# A helical minibinder against haloacid dehalogenase

The binder covers a stretch of helices and a connecting loop on a Bacillales haloacid dehalogenase. Arginines mark one end of this surface, prolines and aliphatic side chains fill the middle, and a tyrosine and acidic residues border the other end. All structures and binding effects described here come from computation rather than measurement.

Target sequence: MMRPQLVLDIGGVLATNLSPLFWRLLAAEANVSEEALYSEYKRQISEHLWTGSISEEQFWEWINKHAPKLSSERARSYIDRSLQPLPALAKIAEWNDIADIHLLSNHLPAWIEPIVKPIRPYLKSVTISSEAALKKPHPEIYARAAAFIPSGSHVLFVDDQEKNIRQAASLGWRTLLADEDGQWISFVLPLLKQES

Starting binder: MTKPQKAVVEAAADYYQAYKAYDKKFKAGIKLSADPPEFEAYIEAFIVLKKALVNLFIEIDKKEAKEKYKKNGGKPGKQ

This is the structural model for those sequences.
Amino acid sequence: MMRPQLVLDIGGVLATNLSPLFWRLLAAEANVSEEALYSEYKRQISEHLWTGSISEEQFWEWINKHAPKLSSERARSYIDRSLQPLPALAKIAEWNDIADIHLLSNHLPAWIEPIVKPIRPYLKSVTISSEAALKKPHPEIYARAAAFIPSGSHVLFVDDQEKNIRQAASLGWRTLLADEDGQWISFVLPLLKQES
Amino acid sequence: MTKPQKAVVEAAADYYQAYKAYDKKFKAGIKLSADPPEFEAYIEAFIVLKKALVNLFIEIDKKEAKEKYKKNGGKPGKQ
Repeated sequence: MMRPQLVLDIGGVLATNLSPLFWRLLAAEANVSEEALYSEYKRQISEHLWTGSISEEQFWEWINKHAPKLSSERARSYIDRSLQPLPALAKIAEWNDIADIHLLSNHLPAWIEPIVKPIRPYLKSVTISSEAALKKPHPEIYARAAAFIPSGSHVLFVDDQEKNIRQAASLGWRTLLADEDGQWISFVLPLLKQES
Repeated sequence: MTKPQKAVVEAAADYYQAYKAYDKKFKAGIKLSADPPEFEAYIEAFIVLKKALVNLFIEIDKKEAKEKYKKNGGKPGKQ
């Protein structure tokens, strides 16, 4: 019997999303409008950051331009405060008993390391957008993750964003949308055990 | 100690003990059943510790804002 394959997002699934807390903390420290700062970030930086076309250091240079009195150490600490582990993280070993587990995330490796490190022994593969130079929902990053999945496998894909879910569904993967309250967690084992 | 400080100290102690129990079994190569309770306890303690740390930093930020406000004669600080 082929083991089912579980493909998990990180943000909104295993850890909280960086937004809005990171931008709220940054804007408050810099004494600027959170809305204006986030809007500028989305327009100028977001796509490049998550696809790796700018470096983390270039991101911090952009931050420093908008908050020149904010120390580098304090700014970096806001990342750690904003990325909090979620209850699903405690389920990884249980899920890995019956399934191969893969991560597929729009993120930076250094930022998610505290989340990934304790579960790394239970992971078959990790695909991170900034390393792949591609991000969800672009089909190519799913193909990158699929390279670690045996042909003909039953795949369950979990993500908190509808657009990412739609792309996975188009590949024939079964999907599970991760709700903010974590009610999705109770469906994982039943869905992994379903043969049809 | 304040409530947030006490919470961090207690969570850190719980985390360390849970980590030690998990690490001992992991290094011994003991294959746990389908539900490895030491791993779950370790990760649950990690979650509690991270939450306690955020709550402590929220308190620190509030105290810093109050001290800055008092130093400015009751006017918000500019930065």

The binder's second helix runs along this surface, with the first contributing at one end. Each variant is made from, and compared with, the best design so far, the incumbent.

## 1. Phe39→Glu

Predicted affinity following Phe39→Glu turns out far lower. On the second helix, Phe39 nestles against target Ala93, Ile119 and Tyr122, whereas the glutamate variant cannot be placed reliably. Burying a carboxylate in this largely nonpolar patch probably costs too much.

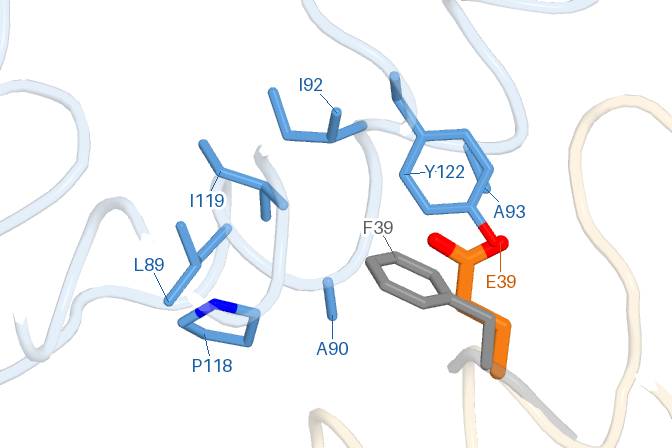
Phe39→Glu overlaid on the earlier pose, with the old side chain gray, the new one orange, and target residues including Ala93, Ile119 and Tyr122 blue. The close-ups each come from a single predicted structure, whose polar contacts are dashed; the text goes by what most predictions agree on, which may be fewer bonds.

## 2. Phe57→Ala

Against the incumbent, the Phe57→Ala variant wins on predicted affinity and is carried forward. Phe57, late in the second helix, lies against target Arg81, which alanine only grazes. Lost contact does not itself explain a gain, though removing the ring may give the arginine room to settle.

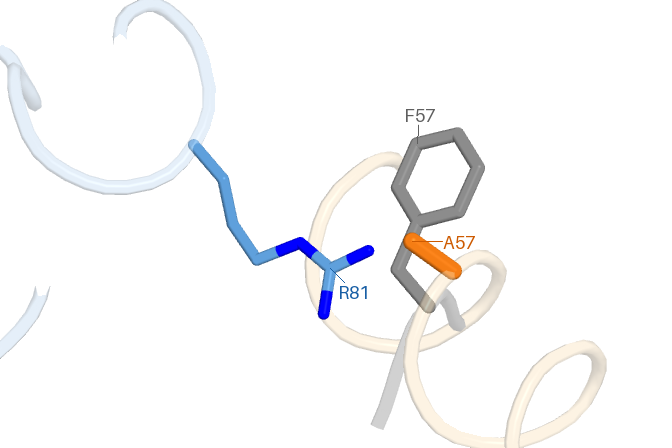
Phe57→Ala beside target Arg81.

## 3. Pro36→Ile

With Pro36→Ile in place, the binder is expected to bind better, and the mutation is kept. Proline makes no consistent target contact, while isoleucine reaches target Ala93 and Glu94. Binder Phe39 also picks up target Ile92, although binder Glu40 trades a salt bridge to target Lys91 for an approach to the like-charged Glu94. The added packing may account for the gain, perhaps helped by replacing proline early in the second helix.

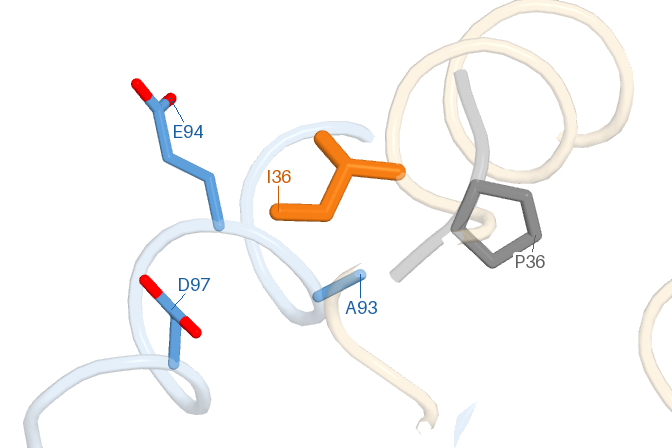
Pro36→Ile with target Ala93, Glu94 and Asp97.

## 4. Asp61→Gln

Modelled affinity after Asp61→Gln falls sharply. From the far end of the second helix, Asp61 forms salt bridges with target Arg74 and Arg81; with glutamine, no dependable binding arrangement emerges. A longer, neutral side chain presumably cannot replace that pairing.

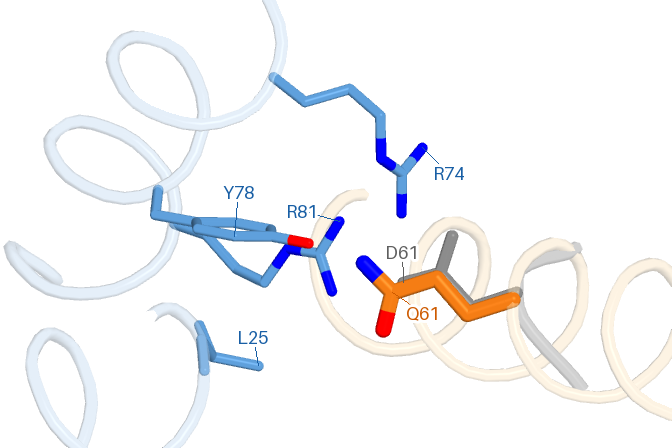
Asp61→Gln overlaid on the earlier pose, near target Arg74 and Arg81.

## 5. Asp35→Ile

The Asp35→Ile variant beats the incumbent on computed affinity and replaces it. Either residue, early in the second helix, merely brushes target Tyr122, so direct contacts do not explain the gain. Asp35 lies near target Glu94 in the starting model, which suggests that relief of charge repulsion may contribute.

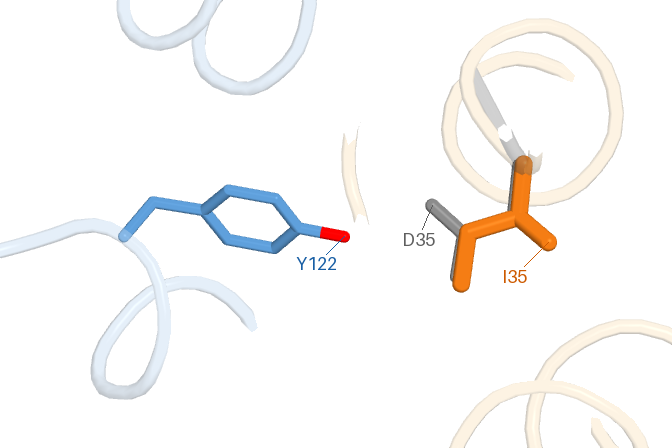
Asp35→Ile beside target Tyr122.

## 6. Asp61→Glu

With Asp61→Glu, the binder is predicted to bind far worse. Glutamate retains the charge that pairs with target Arg74 and Arg81, yet the complex can no longer be modelled with confidence. Taken with the glutamine result, this suggests that aspartate's short reach matters and charge alone is insufficient.

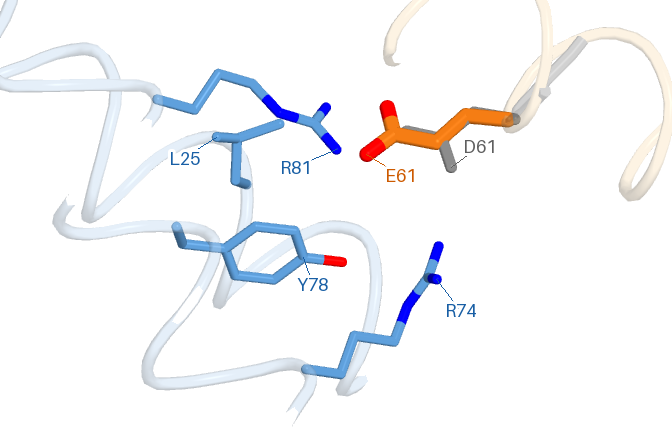
Asp61→Glu superimposed on the earlier pose, with target Arg74 and Arg81.

## 7. Val54→Arg

Predicted affinity following Val54→Arg is essentially unchanged, so valine stays. Both residues rest against target Arg81 and Gln84, arginine perhaps using its aliphatic stem. Nearby on the second helix, Lys50 gains hydrogen bonds involving backbone atoms with target Asp80 and Gln84, as does binder Lys51 with Gln84. Lys50 also loses its packing against Gln84, and the rearrangement brings no net benefit.

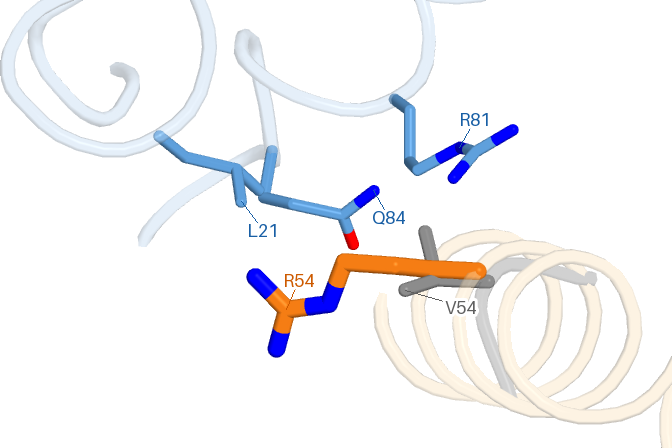
Val54→Arg with target Leu21, Arg81 and Gln84.

## 8. Ile47→Trp

Against the incumbent, Ile47→Trp loses heavily on modelled affinity. Ile47, midway along the second helix, sits against Pro85 in the target loop, and the tryptophan variant has no trustworthy placement. The indole is probably too bulky for this close approach.

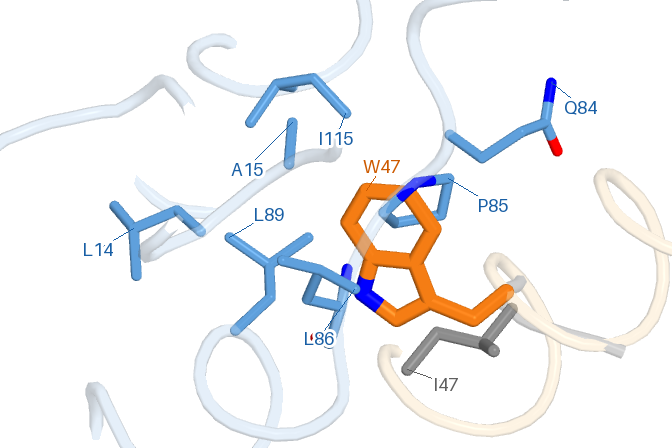
Ile47→Trp overlaid on the earlier pose, near target Gln84, Pro85, Leu86 and Leu89.

## 9. Tyr22→Ile

With Tyr22→Ile in place, expected binding is much weaker. Tyr22 reaches from the first helix to pack against target Tyr122 and hydrogen-bond to it; the variant's position on the target is uncertain. Isoleucine lacks both ring and hydroxyl, so either loss could be responsible.

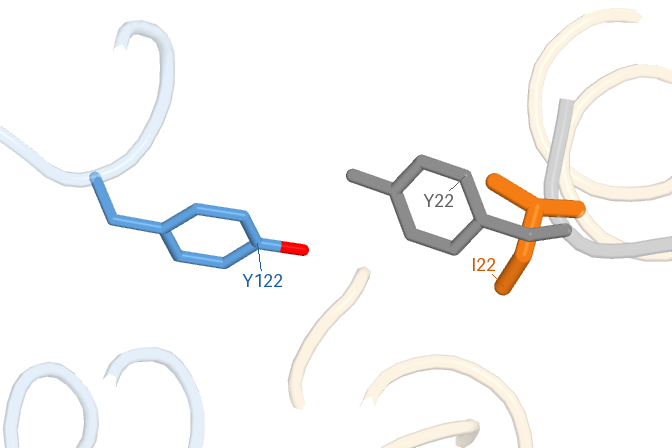
Tyr22→Ile superimposed on the earlier pose, beside target Tyr122.

## 10. Ile43→Leu

Computed affinity after Ile43→Leu turns out far lower. At the centre of the interface, Ile43 fits among target Leu89, Ala90 and Pro118, but leucine yields no convincing complex. The two are isomers of similar hydrophobicity, so the site probably discriminates by where the side chain branches.

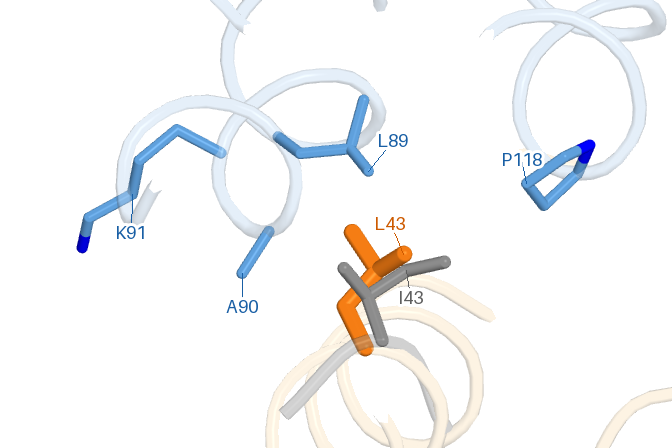
Ile43→Leu overlaid on the earlier pose, among target Leu89, Ala90 and Pro118.

## 11. Ala57→Asp

The Ala57→Asp variant ties with the incumbent on predicted affinity, and alanine remains. An acid might seem a natural partner for target Arg81, but aspartate, like alanine, only skims it and forms no salt bridge.

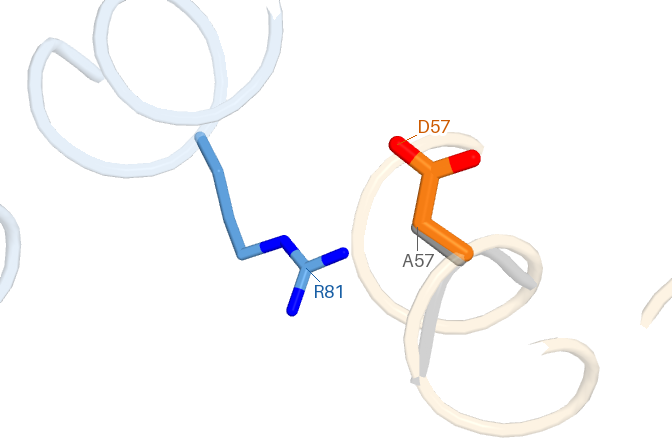
Ala57→Asp beside target Arg81.

## 12. Phe46→Asp

Carrying Phe46→Asp, the binder is expected to bind far worse. Phe46 covers target Pro85 and Leu89 from the middle of the second helix, and no reliable bound structure emerges with aspartate. The likely cost is twofold: lost ring packing and a charge facing a hydrophobic surface.

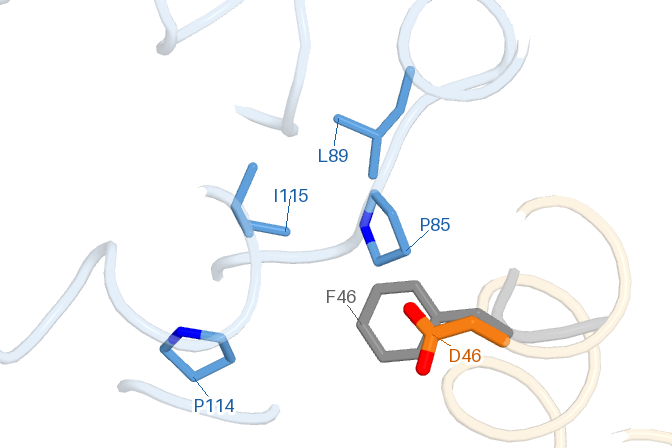
Phe46→Asp superimposed on the earlier pose, near target Pro85 and Leu89.

## 13. Phe26→Leu

Modelled affinity following Phe26→Leu is about the same, and phenylalanine is retained. Its ring, on the first helix, leans on target Pro121, which leucine scarcely reaches. Binder Ile43 also loses its packing with target Pro118, so both contacts appear to have some slack.

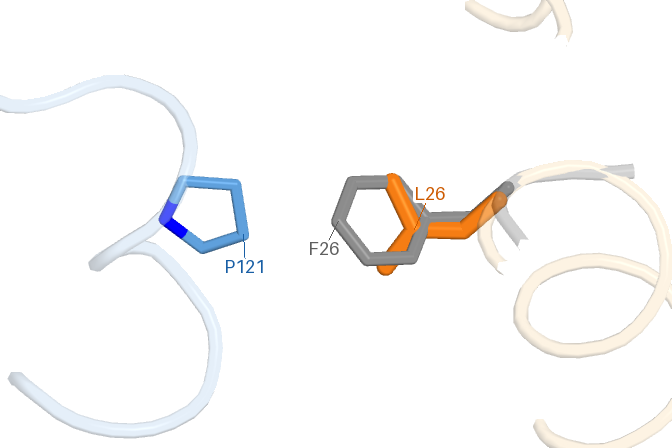
Phe26→Leu beside target Pro121.

## 14. Glu64→Asp

Against the incumbent, Glu64→Asp loses by a wide margin on predicted affinity. Glu64, late in the second helix, forms a salt bridge with target Arg74, whereas aspartate holds no lasting contact. One methylene shorter, it apparently cannot span the gap.

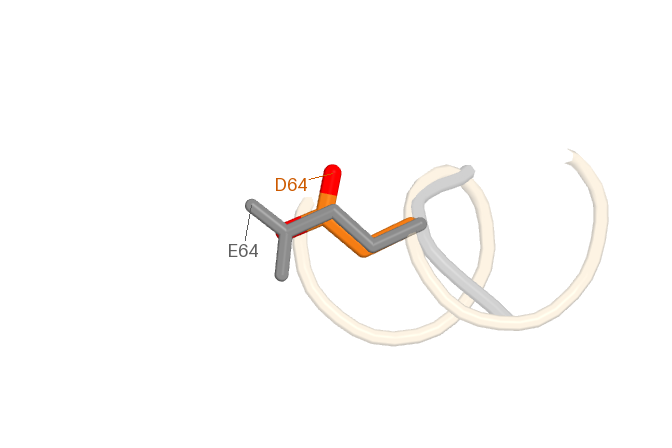
Glu64→Asp, with the earlier binder overlaid on the new pose.

## 15. Glu40→Arg

With Glu40→Arg, the binder is predicted to bind about equally well, so the incumbent stands. The reversal removes a second-helix negative charge near target Glu94, but arginine makes only glancing contact with that residue and target Ala90. The original repulsion may be mild, and no salt bridge takes its place.

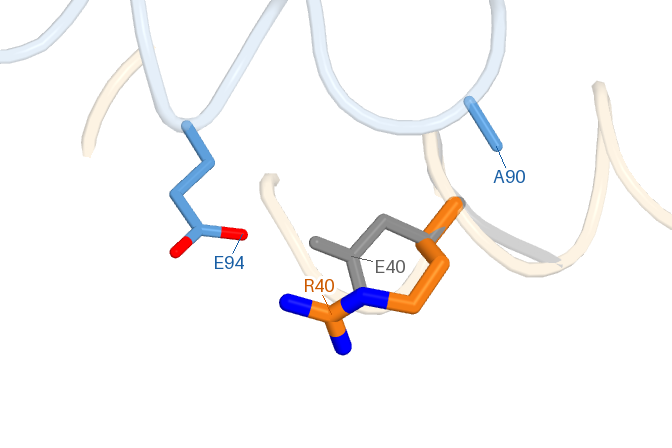
Glu40→Arg with target Ala90 and Glu94.

## 16. Phe46→Tyr

Computed affinity after Phe46→Tyr hardly moves, and phenylalanine stays. Tyrosine preserves the packing against target Pro85 and Leu89 and adds a hydrogen bond to the target backbone at Pro114. That bond may only repay the cost of stripping water from the hydroxyl.

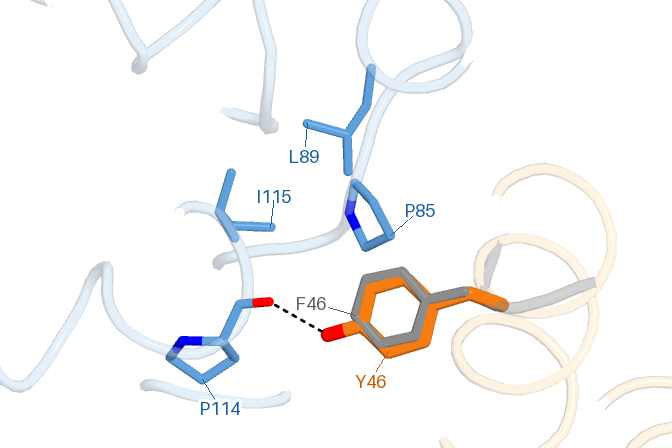
Phe46→Tyr among target Pro85, Leu89, Pro114 and Ile115.

## 17. Leu32→Ala

The Leu32→Ala variant draws level with the incumbent on modelled affinity and is not adopted. Leu32, at the start of the second helix, packs against target Tyr122, while alanine makes only marginal contact. This peripheral packing seems to contribute little.

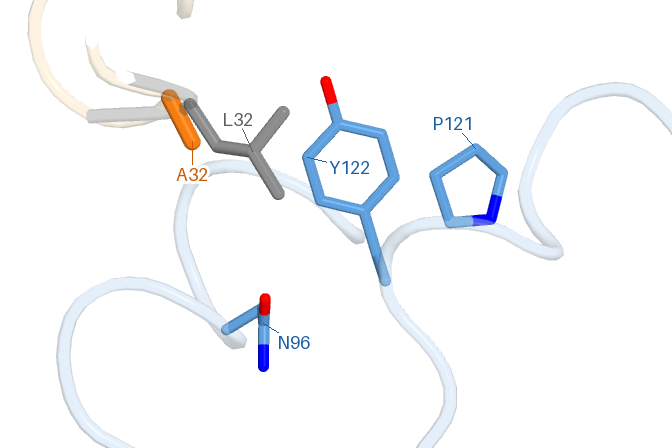
Leu32→Ala with target Asn96, Pro121 and Tyr122.

## 18. Ile35→Leu

With Ile35→Leu in place, expected binding is much the same, and isoleucine remains. Its faint touch on target Tyr122 gives way to no persistent contact. This fits the idea that the earlier gain here comes from removing aspartate rather than from specific packing.

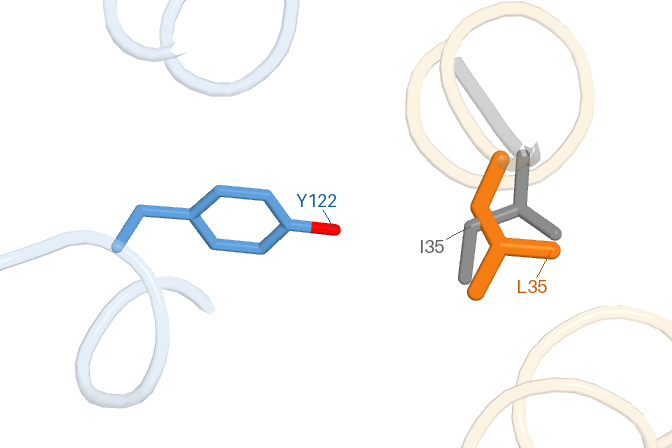
Ile35→Leu beside target Tyr122.

## The best design and what the target wants

Variant 5, carrying Asp35→Ile, Pro36→Ile and Phe57→Ala, is the best of the series. It ranks far above the start in predicted binding, and its interface is modelled with confidence.

Final binder: MTKPQKAVVEAAADYYQAYKAYDKKFKAGIKLSAIIPEFEAYIEAFIVLKKALVNLAIEIDKKEAKEKYKKNGGKPGKQ

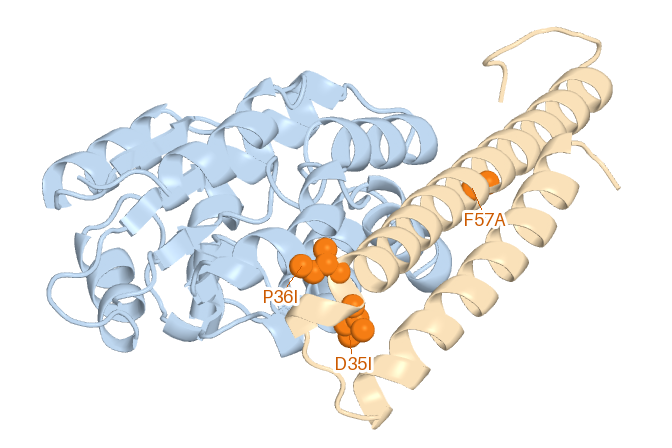
The whole final complex, with the target pale blue, the binder pale orange, and side chains that differ from the start as orange spheres.

The predictions favor a closely fitted hydrophobic stripe along the binder's second helix: Phe39 against target Ala93, Ile119 and Tyr122, isoleucines at 43 and 47, and phenylalanine or tyrosine at 46 over target Pro85 and Leu89. At one end, binder Tyr22 hydrogen-bonds to target Tyr122, and binder Ile36 extends the packing. At the other, target Arg74 and Arg81 call for acids of particular lengths, aspartate at binder position 61 and glutamate at 64.

Around the binder's rim, the predictions prefer an aliphatic residue at 35 and a small one at 57, while 26, 32, 40 and 54 tolerate the substitutions tried. They argue against acids at 39 or 46, much more bulk at 47, loss of the tyrosine at 22, and even seemingly conservative swaps at 43, 61 and 64.